# Mutations in a helical minibinder against an Erysipelothrix GNAT acetyltransferase

A tyrosine on a β-strand marks the site considered here on a GNAT family acetyltransferase from Erysipelothrix. Beside it lie a loop and a helical surface bearing both aliphatic and acidic side chains. All structures and outcomes described here come from computation, and none reflects a measured affinity.

Target sequence: MIRLATPDDLEAIRLIASITWKEAYKDLIPLDIINRFIEDAYSPTVLERRIETTKFMVAVQDDYIVGFANYEIRDNDLYIVALYVLPTHQRAGVGSELLSFIEASVPDTINQAYVDVENGNVSAETFYKKYGFVQKICIPDTLYGYPLKTLRMVYEVKR

Starting binder sequence: MDEAIEYLELELKFKKMAVEEVKRYKKNGLKDKDKKIRRMKRIINKIKIAHEMFLDKFEEWANQ

In silico complex, binder last:
Amino acid sequence: MIRLATPDDLEAIRLIASITWKEAYKDLIPLDIINRFIEDAYSPTVLERRIETTKFMVAVQDDYIVGFANYEIRDNDLYIVALYVLPTHQRAGVGSELLSFIEASVPDTINQAYVDVENGNVSAETFYKKYGFVQKICIPDTLYGYPLKTLRMVYEVKR
Amino acid sequence: MDEAIEYLELELKFKKMAVEEVKRYKKNGLKDKDKKIRRMKRIINKIKIAHEMFLDKFEEWANQ
């Protein structure tokens, strides 16, 4: 079941973000950099603000949260800020349910959707390609001074 | 293996938090029952997540 997030969900969201980042990037990004990102982007204060100021949702299975997503609308473009599912539930269609909920929630005027993924996250690249996203650009970037590449994937709405 | 131990320790930490919450409940009484139930549910949610990750990492190790 997909629903909008509330402040009672903050601790579970932070835990899922920590788990999924470590699983996705443990061989690509140093653990201390991953931990710093989680501390900054998923602190209770930041998360509470994100839940209140963006469209933020959770996926619930078996009476606990197993995934989350949030998005923003930017000039008729949909930006998927985050979409994460516990590794144990990635084969259960939870990611597809989150995307479907987002698609049902956005205006018909959306021209395209964007997502940014750290390069090397093959699982995320495969997931988004399955749903029609294509690689647009891969650019050099840093995370707290650590060099990485950011892959922007785009879905263009056909009309 | 080390990842499985890590998640099991995390699960234990959250279970200890739940015990402490129950102890505070017993000591301080039943004021604002709904808020206390919501707080316990948040802790239980974290326990379930840590438990699932422990099982996943243990099975991964066992299947090597």
């Amino acid at each position: 079941m997909i629903r909008l997030a509330t402040p009672d969900d903050l601790e579970a969201i932070r835990l899922i973000a920590s788990i999924t980042w470590k699983e996705a990037y443990k061989d690509l990004i140093p653990l201390d950099i991953i931990n710093r990102f989680i501390e900054d982007a998923y602190s209770p204060t930041v998360l509470e603000r994100r839940i209140e100021t963006t469209k933020f949702m959770v996926a619930v299975q078996d009476d606990y949260i197993v995934g989350f997503a949030n998005y923003e609308i930017r000039d008729n473009d949909l930006y998927i800020v985050a979409l994460y599912v516990l590794p144990t539930h990635q084969r259960a269609g939870v990611g597809s349910e989150l995307l479907s909920f987002i698609e049902a929630s956005v205006p018909d005027t959306i021209n395209q959707a964007y997502v940014d993924v750290e390069n090397g996250n093959v699982s995320a690249e495969t997931f988004y390609k399955k749903y029609g996203f294509v690689q647009k650009i891969c650019i050099p970037d840093t995370l707290y001074g650590y060099p990485l590449k950011t892959l922007r994937m785009v879905y263009e709405v056909k009309r | 293996m080390d990842e499985a131990i890590e998640y099991l320790e995390l699960e234990l930490k959250f279970k200890k938090m739940a015990v402490e919450e129950v102890k505070r409940y017993k000591k301080n009484g039943l004021k604002d029952k709904d808020k206390k139930i919501r707080r316990m549910k948040r802790i239980i949610n974290k326990i379930k997540i840590a438990h699932e990750m422990f099982l996943d990492k243990f099975e991964e190790w066992a299947n090597q």

The 64-residue binder meets the target with two helices, chiefly the second. Each design is compared with the parent sequence, meaning the best one up to that point.

## E52P

E52P is predicted to weaken binding. In the parent sequence, this glutamate on the second helix rests against target Y64, whereas the mutant cannot be placed reliably on the target. Proline lacks a backbone amide hydrogen and probably distorts the helix that supplies most of the interface.

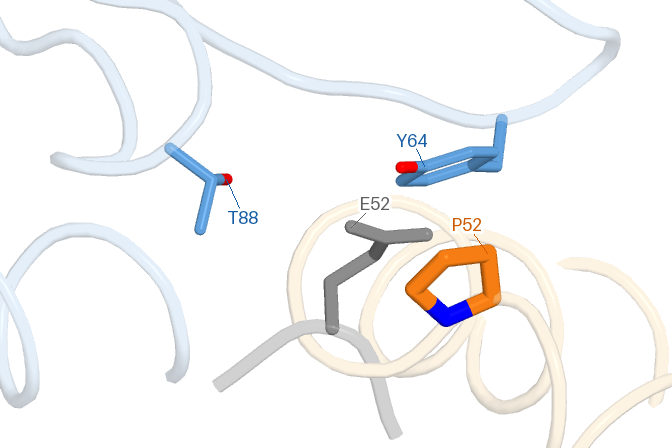
E52P overlaid on the parent pose, with the old side chain in gray, the new one in orange, and target Y64 and T88 in blue. Each close-up shows one of several predicted models, with close polar atoms joined by dashes; the description keeps to bonds found in a majority of the models.

## N45R

The N45R design is a poorer predicted binder. Binder N45, on the second helix, lies against target Y64 and hydrogen bonds to the backbone of target I65. With arginine, no dependable binding mode emerges. A short amide plausibly suits this close approach to the target backbone better than a long, charged side chain.

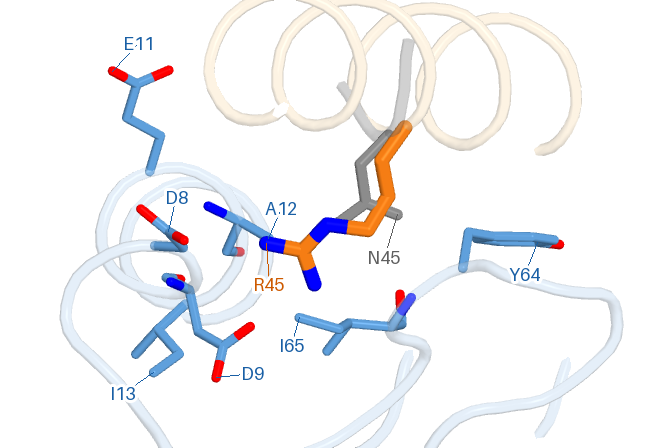
N45R overlaid on the parent pose, with target residues including D8, E11, Y64 and I65.

## Y7V

On the first helix, Y7V is predicted to be damaging. The tyrosine contacts target I19, and the position of the binder becomes uncertain once valine replaces it. Valine is hydrophobic but may be too short to cover I19, and its β-branching is also less favorable in a helix.

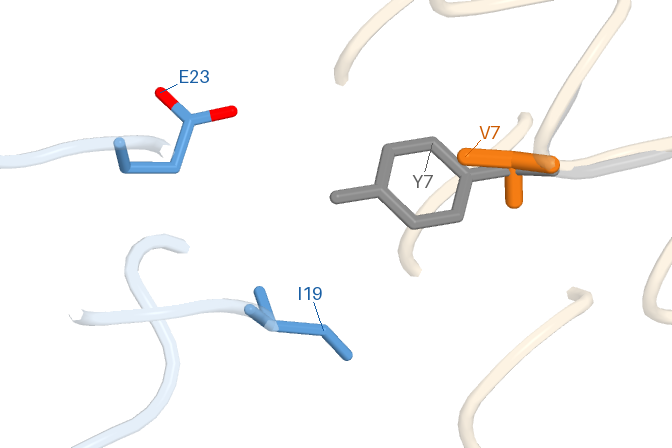
Y7V superposed on the parent pose beside target I19 and E23.

## I49W

I49W gives a poorer predicted binder. Binder I49 sits at the center of the interface, reaching from the second helix to target A12, L15, I16, Y64 and L86. The tryptophan design has no well-defined placement, which suggests that this hydrophobic hollow is too confined for an indole ring.

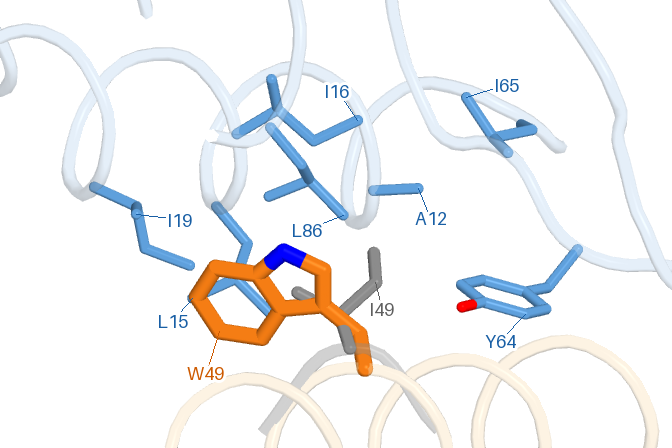
I49W superposed on the parent pose among target residues including A12, L15, I16, Y64 and L86.

## Y7Q

The Y7Q mutation is predicted to weaken binding. It removes the ring that lies against target I19, and the resulting complex is too uncertain for contacts to be assigned. Glutamine suits helices, so the likelier problem is that its flexible, polar side chain offers little to an isoleucine.

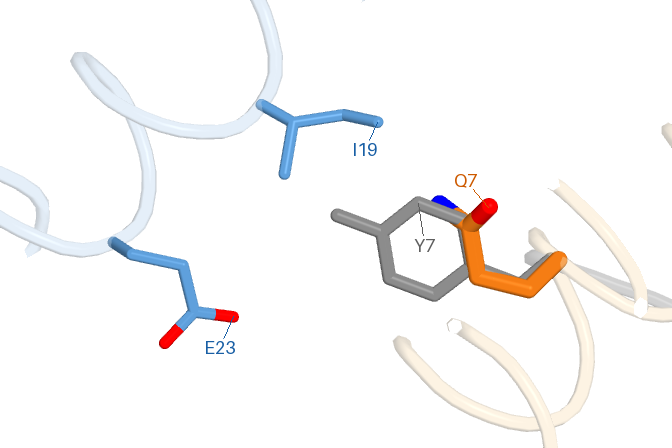
Y7Q overlaid on the parent pose near target I19 and E23.

## R42K and K48I

Together, R42K and K48I are predicted to be damaging. On the parent's second helix, R42 forms a salt bridge with target D8, and K48 leans on target Y64. The double mutant yields no trustworthy arrangement. Lysine keeps the charge of arginine with a different geometry, and isoleucine has less reach than lysine, but the effects of the two mutations cannot be separated.

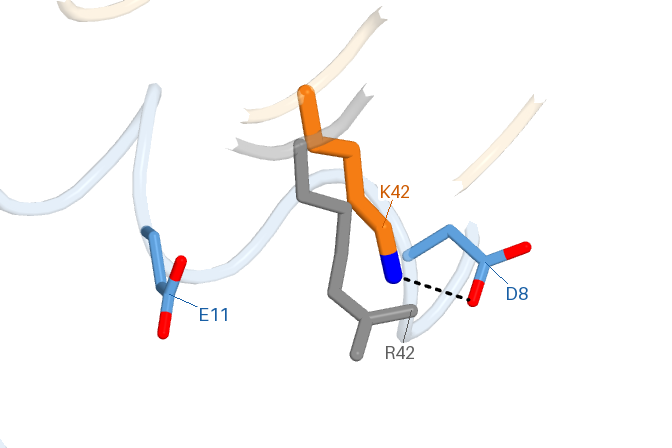
R42K with target D8 and E11.

## K46L

K46L is predicted to strengthen binding greatly. The original lysine, on the second helix, contacts target E11 and L15 and forms a salt bridge with E11. Leucine gives up the salt bridge, still touches both residues and adds target A12. The position appears to belong to the hydrophobic patch around binder I49, where compact nonpolar packing may be worth more than an ion pair. This design becomes the parent sequence.

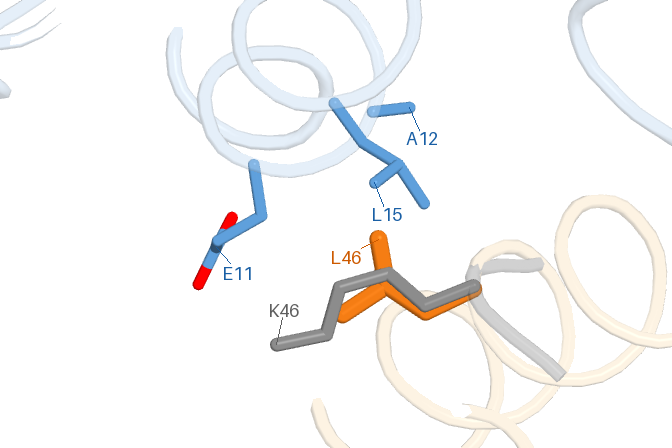
K46L with target E11, A12 and L15.

## L46M

With L46M, the design is a poorer predicted binder. Methionine touches the same target residues as leucine, namely E11, A12 and L15, so the contacts do not explain the difference. Its more flexible side chain may cost more to fix in place. Leucine is retained.

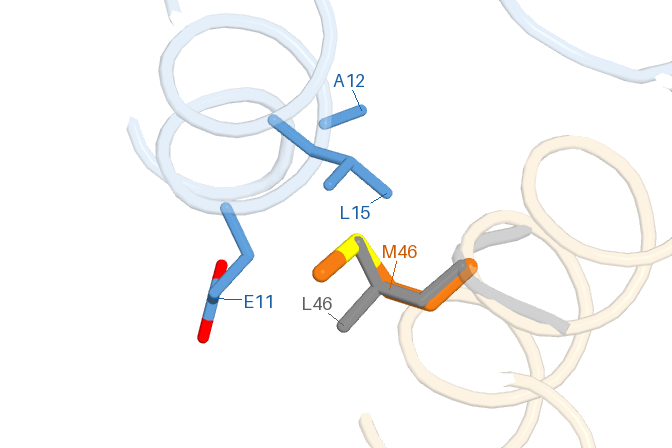
L46M beside target E11, A12 and L15.

## R38H and K57M

The combination of R38H and K57M is predicted to be strongly damaging. These positions flank the binding face of the second helix, where R38 pairs with target D8 and K57 with target E23. H38 only grazes D8, and M57 has no persistent partner. Losing both salt bridges probably outweighs any relief of the repulsion between binder K57 and target K26, although the share of each mutation is unknown.

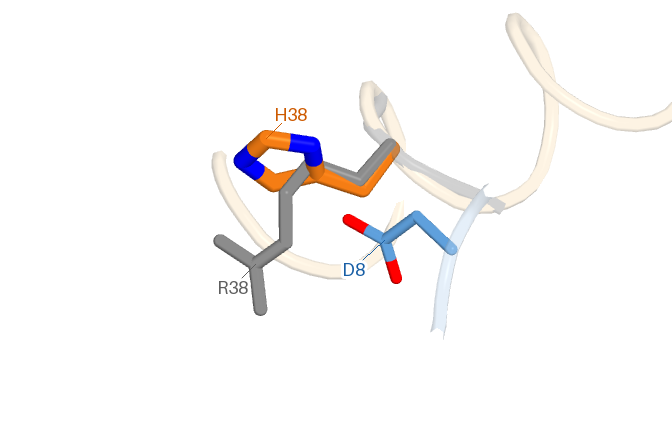
R38H with target D8.

## R42H

R42H produces a much poorer predicted binder. In the current parent sequence, R42 forms salt bridges with target D8 and E11. Histidine instead hydrogen bonds to the D8 backbone and rests against E11, while binder L46 loses contact with target L15. The penalty may reflect uncompensated loss of charge pairing together with disturbed packing nearby.

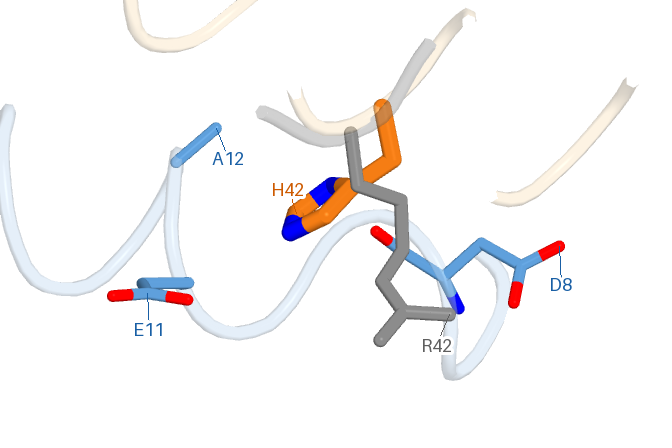
R42H with target D8, E11 and A12.

## R42Q and E52S

Introducing R42Q with E52S is predicted to be advantageous. Q42 loses the arginine's salt bridges but stays against target D8 and hydrogen bonds to it, and binder R39 takes up a salt bridge with target E11. E52, which contacts target T88 in this parent, gives way to a serine that only brushes target Y64 and T88.

Arginine at position 42 thus seems dispensable when both acidic residues have other partners. Neither mutation is examined alone, so the gain belongs to the pair, and both are carried forward in the parent sequence.

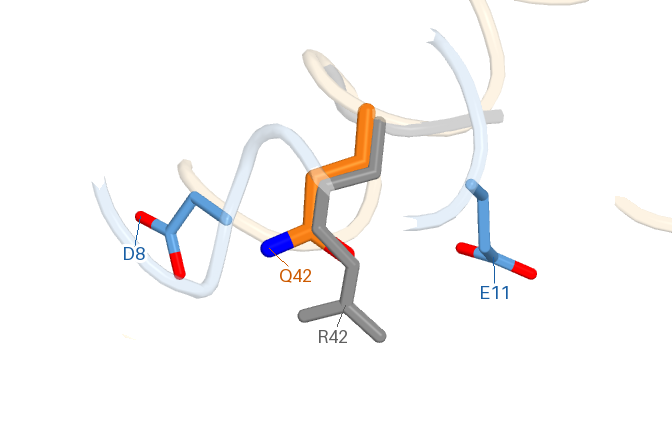
R42Q with target D8 and E11.

## S52N and M53W

S52N combined with M53W is predicted to weaken binding substantially. Binder S52 makes only glancing contact, while its neighbor M53 lies against target I19 and P87. No reliable complex is obtained for the double mutant. Tryptophan may crowd the space between those target residues, although asparagine could also contribute.

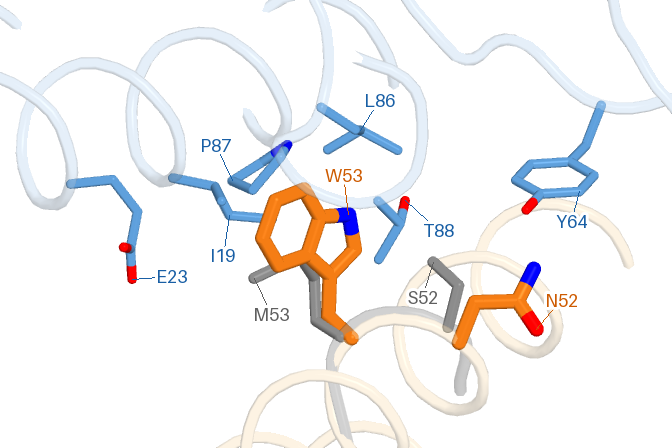
S52N and M53W overlaid on the parent pose, with target residues including I19, Y64, P87 and T88.

## Y7H

The Y7H design is a poorer predicted binder. Histidine keeps the tyrosine's contact with target I19, so no lost interaction accounts for the result. Its smaller, more polar ring may cover the aliphatic side chain less effectively.

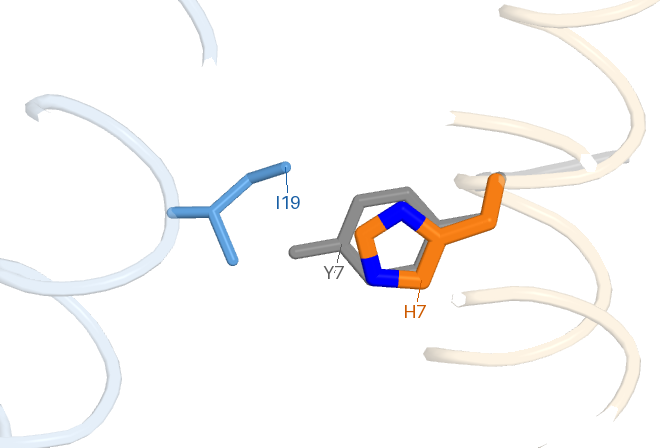
Y7H with target I19.

## M53Q

M53Q is predicted to be severely damaging. The parent's methionine spans target I19 and P87, whereas the glutamine design has no settled position on the target. Because the two side chains are similar in length, the result points to a need for nonpolar character here.

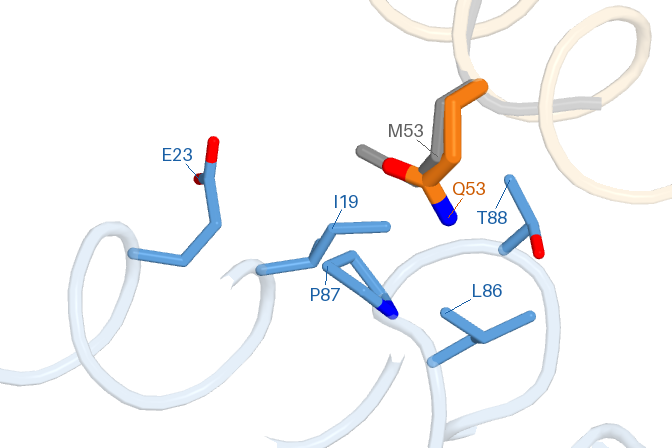
M53Q superposed on the parent pose near target I19, E23, L86, P87 and T88.

## D56L

D56L is predicted to strengthen binding. The aspartate, late in the second helix, touches target T88. Leucine keeps that contact and also reaches target P87, and binder S52 now settles against T88. A nonpolar side chain probably matches the proline ring and threonine methyl group of this loop better than a carboxylate does. The mutation joins the parent sequence.

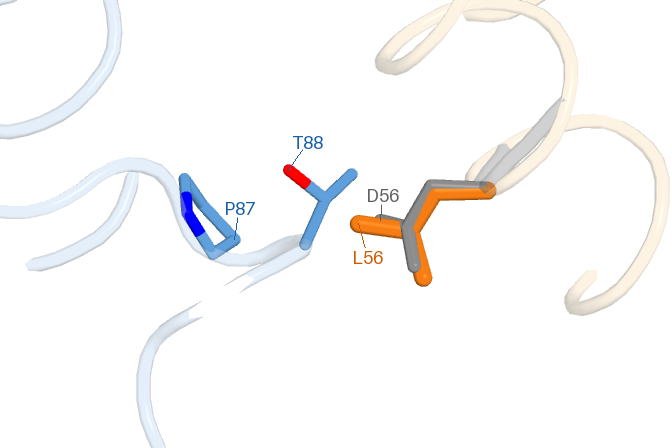
D56L with target P87 and T88.

## Y7F

Y7F is predicted to be tolerated, with essentially no change in binding. Phenylalanine meets target I19 as tyrosine does, and binder M53 gains a contact with target L86 that brings no evident benefit. The hydroxyl appears unnecessary, while the results for valine, glutamine and histidine suggest that a large, mostly nonpolar ring matters. The parent sequence keeps tyrosine.

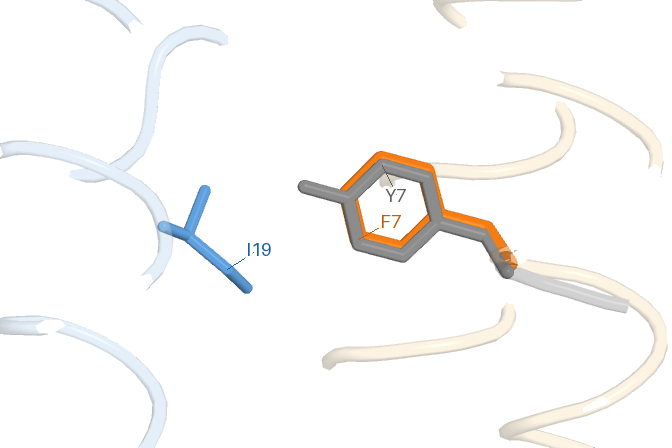
Y7F with target I19.

## The design carrying R42Q, K46L, E52S and D56L

The best design in the series combines R42Q, K46L, E52S and D56L. It is a far better predicted binder than the starting sequence, and its interface is modelled with confidence.

Final binder sequence: MDEAIEYLELELKFKKMAVEEVKRYKKNGLKDKDKKIRRMKQIINLIKIAHSMFLLKFEEWANQ

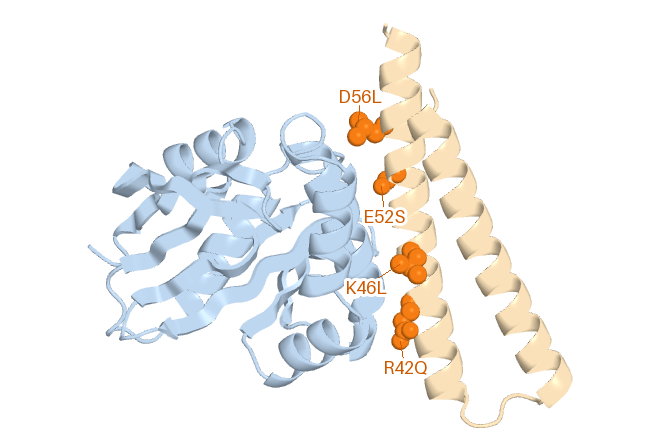
The whole final complex, with the target in pale blue, the binder in pale orange and the side chains that differ from the start as orange spheres.

## What the target asks of a binder

The predictions favor a stripe of medium-sized nonpolar side chains along the binder's second helix. L46 covers target A12 and L15, I49 fills the hollow beside target Y64 and L86, M53 spans target I19 and P87, and L56 meets the target loop at P87 and T88. On the first helix, they favor tyrosine or phenylalanine at position 7 against target I19. Binder F14 also contacts target L15, but alternatives there are untested.

Around this stripe, the favored arrangement is polar. Binder N45 offers a short amide to the backbone of target I65, R38 and Q42 engage target D8, R39 pairs with target E11, and K57 pairs with target E23. Glutamine at 42 and serine at 52 are supported only as a combination.

The predictions argue against proline at binder position 52, tryptophan at 49, arginine at 45, histidine at 42, glutamine at 53, lysine or methionine at 46, and smaller or more polar residues at 7. They also disfavor removing the salt bridges at 38 and 57 together. Overall, they favor an unbroken helix with closely fitted hydrophobic side chains at its center and polar partners for the target's acidic residues at either end.